Q: The target is a Tse2 ADP-ribosyltransferase toxin domain-containing protein from Microbulbifer: MSGNELYITYEELLKLEGFSSSSTGMIQAQGIDTMYLDDIQVIIANAKGVQALDREAINKLPLTGWVCRFPASMHPPHGLKLVRTDDHHFTIAPTRNMSLRKFETLVKELTVSAITIFKKQGRAV

The starting binder is a nanobody: DVQLVESGGGLVQPGGSLRLSCAASESTFSKYPMAWYRQGPGEQRELVAVILIDGRTDYADSVKGRFTISRDNAKNMVYLLMSNLRPEDTAVYYCNRFFREPWGQGTQVTVSS

Structure prediction before any mutation:
């Protein structure tokens, strides 16, 4: 596994929460491919999903906002996998096609394993 | 299955104080980070305070130094002590496990002279 602590921004997590609300309009899970099977939106298992960062990447991000920190020993729940996308970036992705609602539920379950939730300051001007 | 009942809101003058309470029905309450959120008129729900399982806390910049989150795990209670309240603190306040549903009905806080 990565052997590194991982960081997921709250804004990345929020992209999943507002799925049913069009007024917040941000159900664009950027980098997530979906399709409809009948009336059910399904996330495609193609190694895309929720972005996670290592310490180096989160420290360089100019974000001011809330961040979840996960221990290096973190294992995703059954149905999710951790995929390294480059040296400092990872994706929490579904292991198989599933409803988007189920994927959202599994990601929320993962947040139970967060050891720290903190307010990150962006870079000084 | 998890029920959250917020209370303690009301009408208060600027500079005043309120203590909000959150009662959770779940017996495993102490195993989760807890948070307070607020939603003002026409605004999105904002995370204002979090308290971790080990007792560490953090706050939104807009309330830091004025609000204090605490928890009583034996009673499944979370509190938000709000001091030096300002009109922009007017909102419905919700408690929840961090990044989880369901939401309670919330408790209205109105800061007005």
């Amino acid at each position: 596994m990565s052997g590194n602590e991982l960081y997921i921004t709250y804004e990345e997590l929020l992209k999943l929460e507002g799925f049913s609300s069009s007024s917040t309009g941000m159900i664009q899970a950027q980098g997530i491919d979906t399709m409809y099977l009948d009336d059910i939106q399904v996330i495609i298992a193609n190694a895309k999903g929720v972005q996670a960062l290592d310490r180096e990447a989160i420290n360089k991000l100019p974000l001011t906002g809330w961040v979840c920190r996960f221990p290096a020993s973190m294992h995703p729940p059954h149905g999710l996998k951790l995929v390294r996308t480059d040296d400092h970036h990872f994706t929490i992705a579904p292991t198989r096609n599933m409803s988007l609602r189920k994927f959202e539920t599994l990601v929320k379950e993962l947040t139970v394993s967060a050891i720290t939730i903190f307010k990150k300051q962006g870079r000084a001007v | 299955d998890v029920q959250l009942v917020e209370s303690g809101g009301g009408l208060v003058q600027p500079g005043g104080s309120l203590r909000l309470s959150c009662a959770a029905s779940e017996s495993t309450f102490s195993k989760y980070p807890m948070a307070w959120y607020r939603q003002g008129p026409g605004e999105q729900r904002e995370l204002v305070a979090v308290i971790l399982i080990d007792g560490r806390t953090d706050y939104a910049d807009s309330v830091k130094g004025r609000f204090t989150i605490s928890r009583d795990n034996a009673k499944n209670m979370v509190y938000l002590l709000m001091s030096n309240l300002r009109p922009e603190d007017t909102a419905v306040y919700y408690c929840n496990r961090f990044f989880r549903e369901p939401w309670g009905q919330g408790t209205q806080v109105t800061v007005s002279s």

How does it sit?

A: All structures and mutation effects here are computed predictions, not measurements. Numbering is sequential along each chain, with no antibody scheme.

The binder's CDR3 loop rests against target helices bearing Y10, L13, K108 and T111, while CDR1 reaches V112 and I117. CDR2 and nearby framework cover target strands around W66 and I115 to K119.

Q: The first trial makes binder mutations Y32M, V50L, F98Y and F99I. What do the original residues touch, and what happens?

A: Y32 touches target V112, V50 meets W66 and I117, F98 meets Y10, C68 and I117, and F99 lies against Y10, L13, E17, K108 and T111. The variant ranks worse than the start. It has no reliable pose, and no single mutation can be blamed.

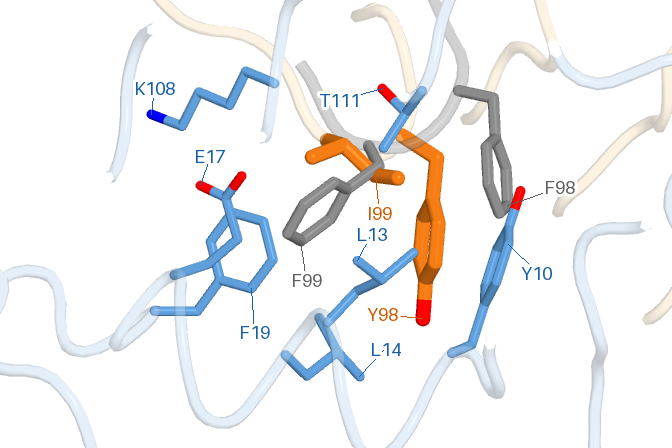
F99I and F98Y near target Y10, L13 and K108, with old side chains gray, new ones orange and target residues blue. The close-ups each come from a single predicted structure, whose polar contacts are dashed; only those that persist from model to model count as bonds in the text.

Q: What about Y59S with F99Y?

A: Y59 only grazes target W66 and K119, while F99 sits on the helices. Predicted affinity is lower, and the placement is too uncertain to show why.

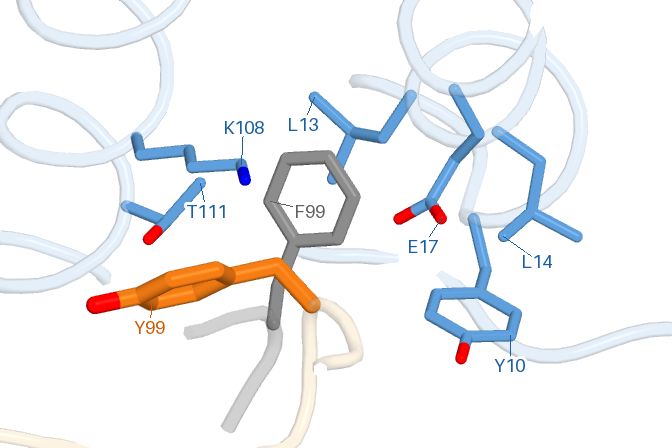
F99Y beside target Y10, L13, E17 and K108.

Q: And F99D with R100K?

A: Both original residues touch target K108. The calculation disfavors the pair and yields no dependable pose. A charged aspartate may suit F99's largely hydrophobic site poorly.

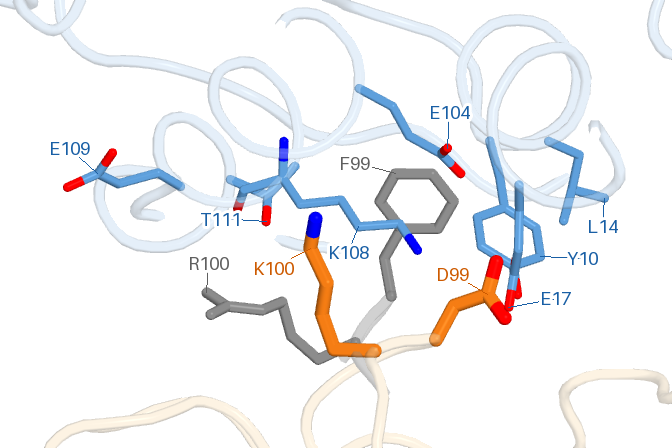
F99D and R100K, overlaid on the earlier pose, near target Y10, E17 and K108.

Q: How do D58G and F99T fare?

A: Alongside F99's helix contacts, this alters D58, which touches target W66 and F118 and hydrogen-bonds to the K119 backbone. The modelled interaction gets weaker. The pose is uncertain, but both replacements offer less surface for packing.

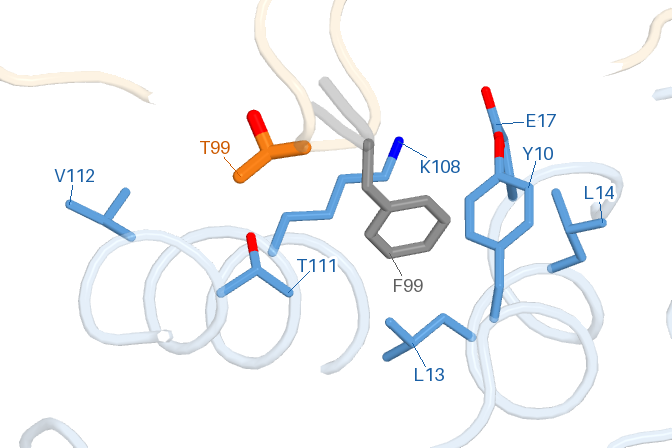
F99T, overlaid on the earlier pose, near target Y10, L13 and T111.

Q: What of Y32F, D58I, R100Q and E101Y?

A: Y32 meets target V112, D58 the strands, and R100 K108. E101 forms a salt bridge with K108 but lies near the like-charged E17. This variant ranks worse, without a trustworthy pose to explain it.

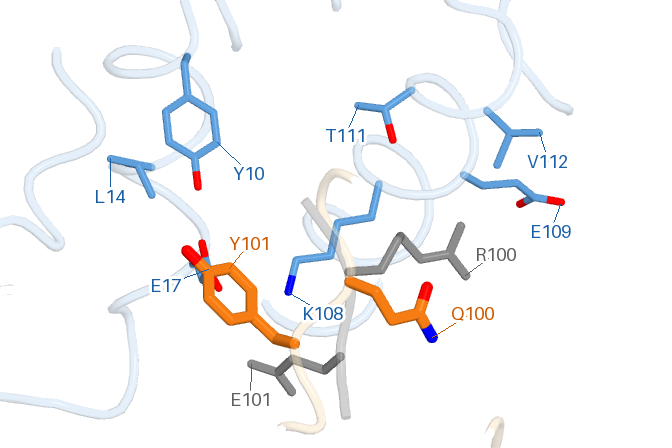
E101Y and R100Q, overlaid on the earlier pose, near target E17 and K108.

Q: Y32V with F98Y?

A: Y32 rests on target V112, and F98 spans Y10, C68 and I117. By the model, binding is less likely. The new contacts cannot be placed reliably, so the cause stays open.

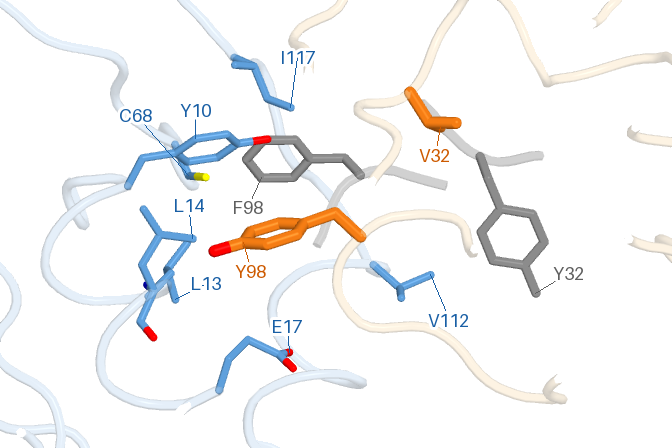
F98Y and Y32V near target Y10, C68, V112 and I117.

Q: And Y32K with D58L?

A: These replace the residues touching target V112 and bonding to the K119 backbone. Predicted affinity falls, with no settled pose. The start remains the running best.

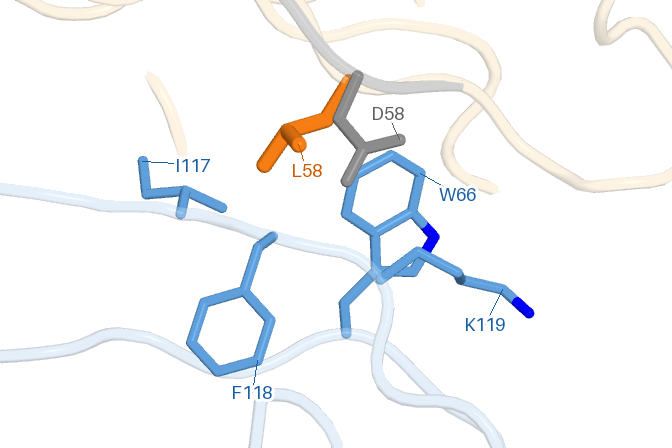
D58L, overlaid on the earlier pose, near target W66, F118 and K119.

Q: What do D58N and F99M do?

A: D58 lies on the target's strands and F99 on its helices. The modelled interaction gets much stronger, and this becomes the running best.

N58 touches target W66, I117 and F118 and hydrogen-bonds to T116 and the I117 backbone. M99 keeps Y10, L13, K108 and T111. Binder F98 gains T111, while E101 loses its salt bridge. Asparagine's amide can donate hydrogen bonds as well as accept them, which may suit exposed strand backbone, and methionine may fit more easily than a ring. Neither mutation can be credited alone.

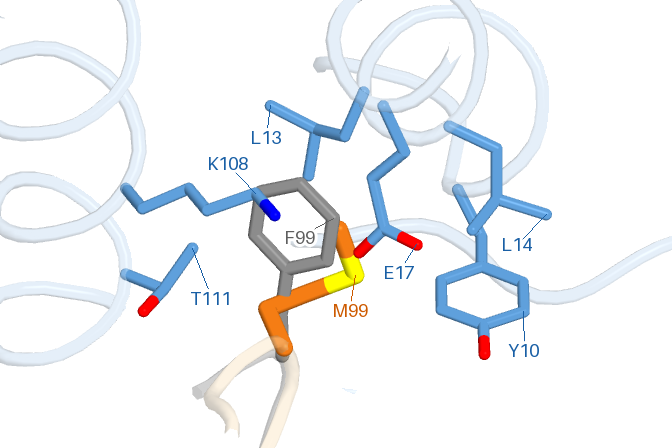
F99M among target Y10, L13, K108 and T111.

Q: From there, what about V50L and I53R?

A: V50 contacts target W66 and I117, while I53 brushes V112. The pair ranks far worse. L50 keeps I117 but loses W66, and R53 remains peripheral, although binder R100 gains a bond to the K108 backbone. Leucine may fit the strands less neatly than valine.

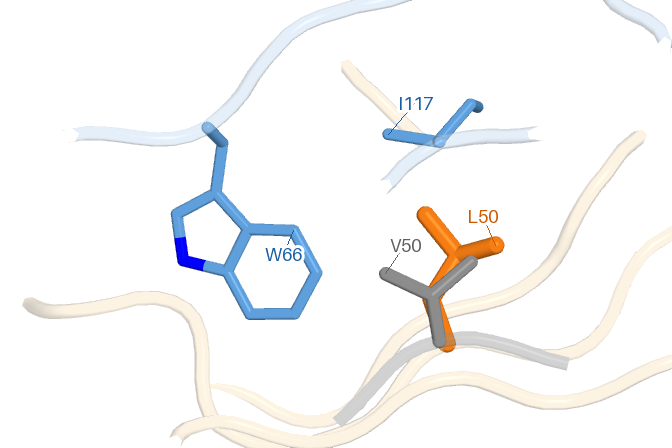
V50L beside target W66 and I117.

Q: And I53G with T57A?

A: I53 skims target V112, and T57 has no lasting contact. Predicted affinity is higher, so both mutations carry forward. Neither new residue steadily touches the target. Binder R100 gains a bond to the K108 backbone and L52 loses T116, but these contacts do not clearly explain the gain.

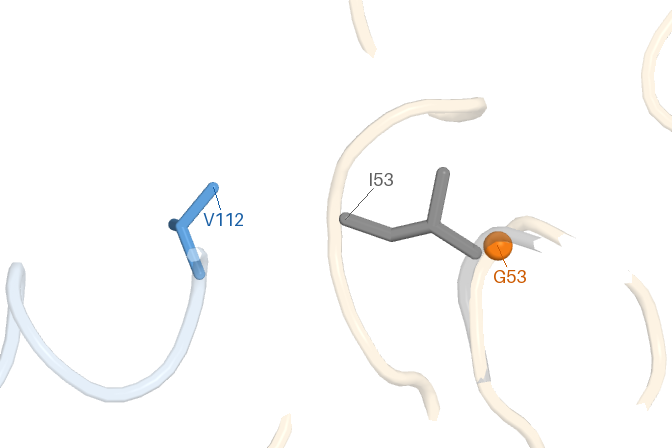
I53G near target V112.

Q: What happens with Y32R and F98S?

A: Y32 meets target V112, and F98 now touches Y10, C68, T111 and I117. The calculation strongly disfavors this variant and gives no reliable pose. Losing a ring that bridges helices and strands is one plausible cause.

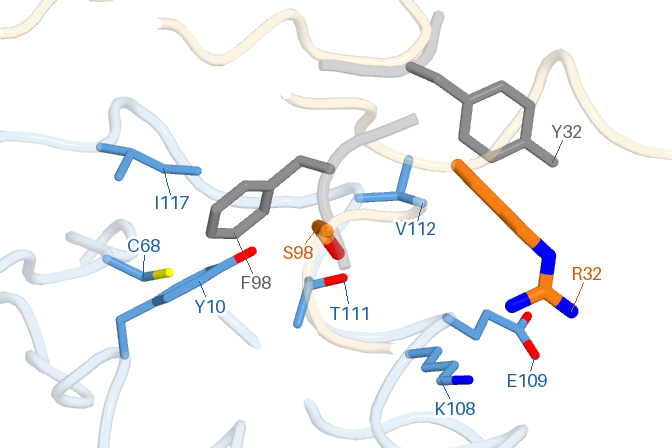
F98S and Y32R near target Y10, C68, V112 and I117.

Q: R56D with N58T?

A: R56 hydrogen-bonds to the target backbone at I115, and N58 at I117. The design ranks worse. T58 preserves asparagine's contacts, but D56 hardly reaches I115, and binder L47 loses its backbone bond to W66. Those lost bonds may account for the decline.

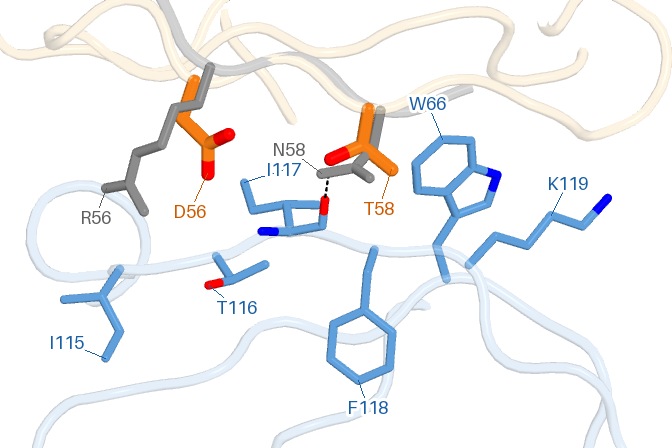
N58T and R56D along target W66, I115 and I117.

Q: How about Y32S, L52W, N58M and R100K?

A: Y32 touches target V112, L52 and N58 both meet I117, and R100 bonds with K108, E109 and T111. Binding is much less likely, by the model. With the placement uncertain and several contacts altered together, no cause stands out.

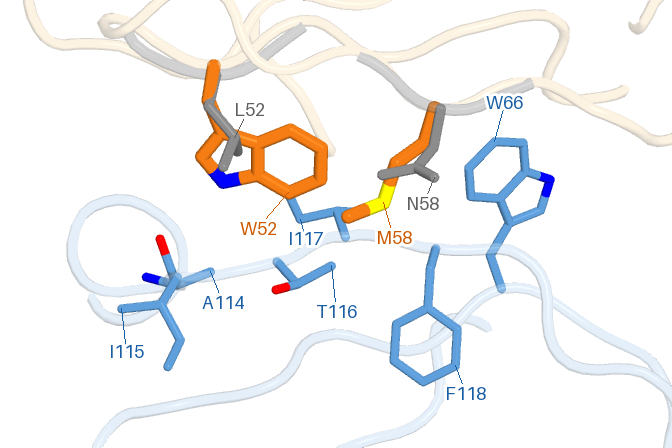
N58M and L52W, overlaid on the earlier pose, near target W66, I115 and I117.

Q: What about T28S, K31R, M99L and R100G?

A: T28 makes no steady contact, and K31 grazes target V112. M99 touches Y10, L13, L14 and K108, while R100 has a salt bridge to E109 and hydrogen bonds to K108 and T111. The calculation favors this set, making it the running best.

L99 lies against Y10, L13 and K108 and adds a backbone hydrogen bond to K108. S28 and R31 stay peripheral, G100 has no steady contact, and binder L47 loses Y10. Leucine's fit or glycine's flexibility may outweigh the lost arginine bonds.

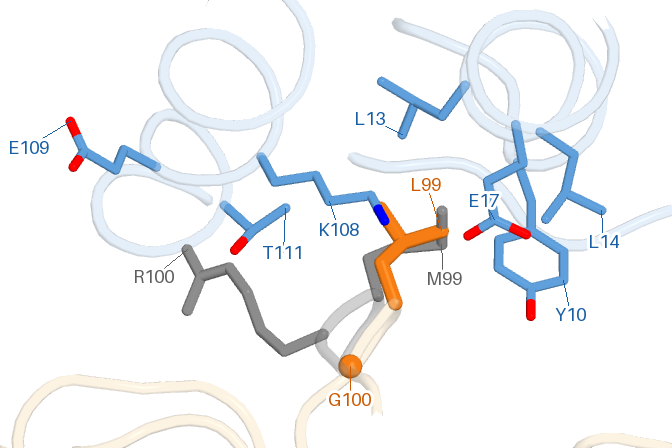
M99L and R100G near target Y10, L13, K108 and E109.

Q: On that design, what do L52Y and L99M do?

A: L52 rests on target I115 and I117, and L99 on the helices. Predicted affinity is far lower. Y52 touches T116 and I117 and bonds to the I117 backbone, while binder N58 loses its packing there. M99 lacks the backbone bond to K108, though E101 regains its salt bridge. Since methionine served in earlier running bests, tyrosine's bulk is a reasonable suspect, but it is not isolated.

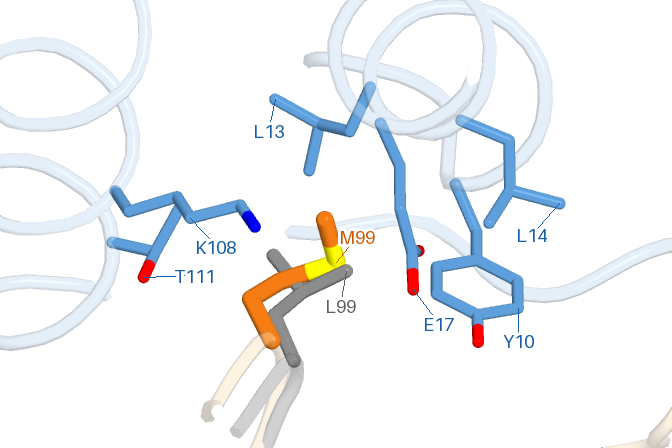
L99M beside target Y10, L13 and K108.

Q: And N58F with L99W?

A: N58 bonds to the target's I117 backbone and touches F118, and L99 meets Y10, L13 and K108. The modelled interaction gets much weaker, leaving no dependable pose. Large rings may crowd either site.

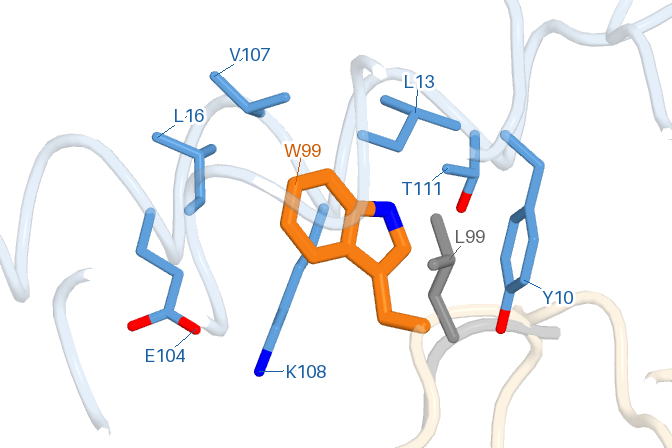
L99W near target Y10, L13, V107 and K108.

Q: What if N58F comes with R56L?

A: The original residues bond to the target backbone at I117 and I115, respectively. This ranks far worse. F58 touches T116 and I117, L56 only brushes I115, and both bonds disappear. Binder P33, L47 and V50 also lose strand contacts, suggesting that hydrophobic packing does not replace these polar anchors.

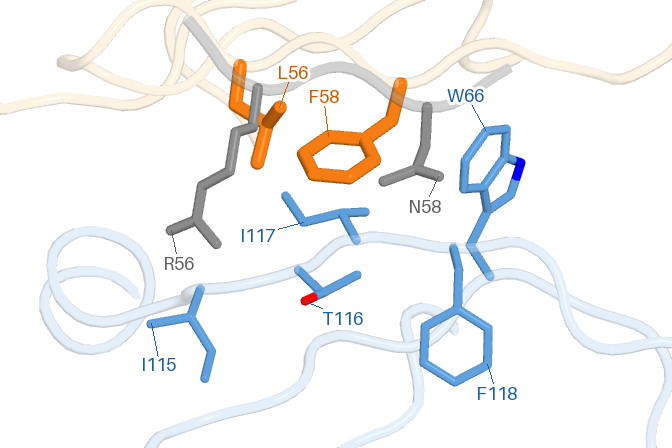
N58F and R56L along target I115, T116 and I117.

Q: How do P33Y and L52W fare?

A: P33 touches target T111 and I117, and L52 touches I115 and I117. The pair is strongly disfavored by the calculation. Y33 meets A114 and I117 and bonds to the A114 backbone, and binder E101 regains its salt bridge. However, W52 shifts to I115 and T116, and N58 stops packing against I117. The added bulk may disturb the fit around that residue.

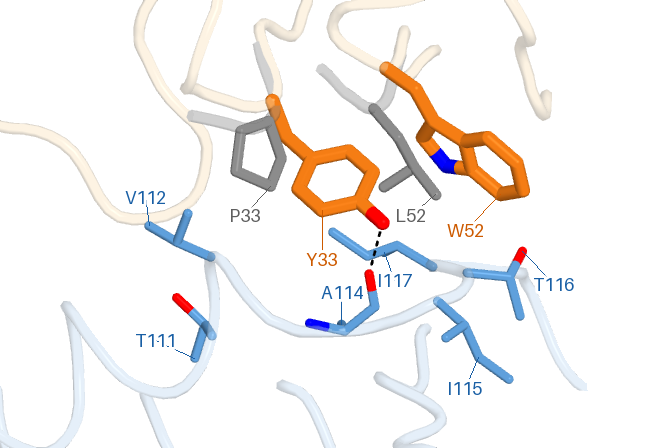
P33Y and L52W near target A114, I115 and I117.

Q: And R31K with N58E?

A: R31 skims target V112, and N58 bonds to the I117 backbone. Predicted affinity is lower. K31 now rests on V112, and E58 touches W66, I117 and F118 but lacks the bond. Glutamate's inability to donate a hydrogen bond may matter here.

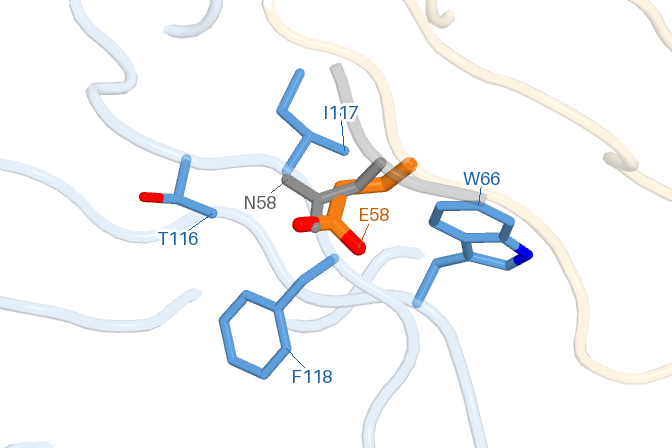
N58E beside target W66, I117 and F118.

Q: Which design is best overall?

A: The one carrying T28S, K31R, I53G, T57A, D58N, F99L and R100G ranks far better than the start and has a confidently predicted interface: DVQLVESGGGLVQPGGSLRLSCAASESSFSRYPMAWYRQGPGEQRELVAVILGDGRANYADSVKGRFTISRDNAKNMVYLLMSNLRPEDTAVYYCNRFLGEPWGQGTQVTVSS

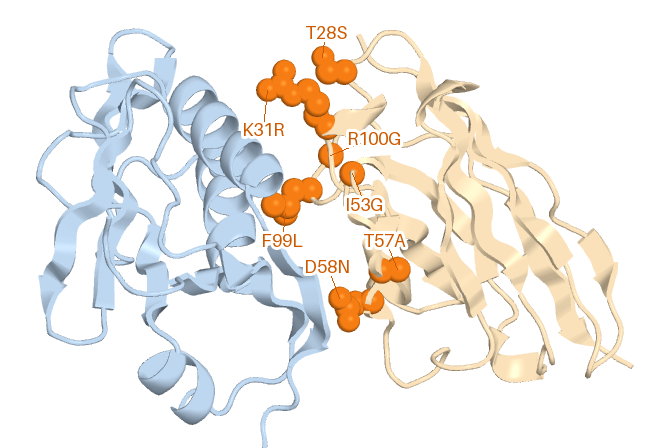
The final complex, with the target pale blue, the binder pale orange and side chains that differ from the start as orange spheres.

Q: What does this target want from a binder?

A: The predictions favor closely fitting hydrophobic side chains flanked by hydrogen bonds to the target backbone. On the helices, that means leucine at binder position 99, with methionine also workable, and F98 bridging target Y10 and I117. On the strands, compact P33, V50 and L52 surround target I117, while R56 and N58 bond to the backbone. Binder Y32, L47 and D61 add contacts with target V112, W66 and Q121, respectively. Salt bridges from CDR3 appear dispensable.

The calculation disfavors variants that introduce large rings at binder positions 33, 52, 58 or 99, put hydrophobic or acidic residues at 56 or 58, or replace Y32, V50 or F98. Because every trial combines mutations, these preferences for individual positions remain inferences.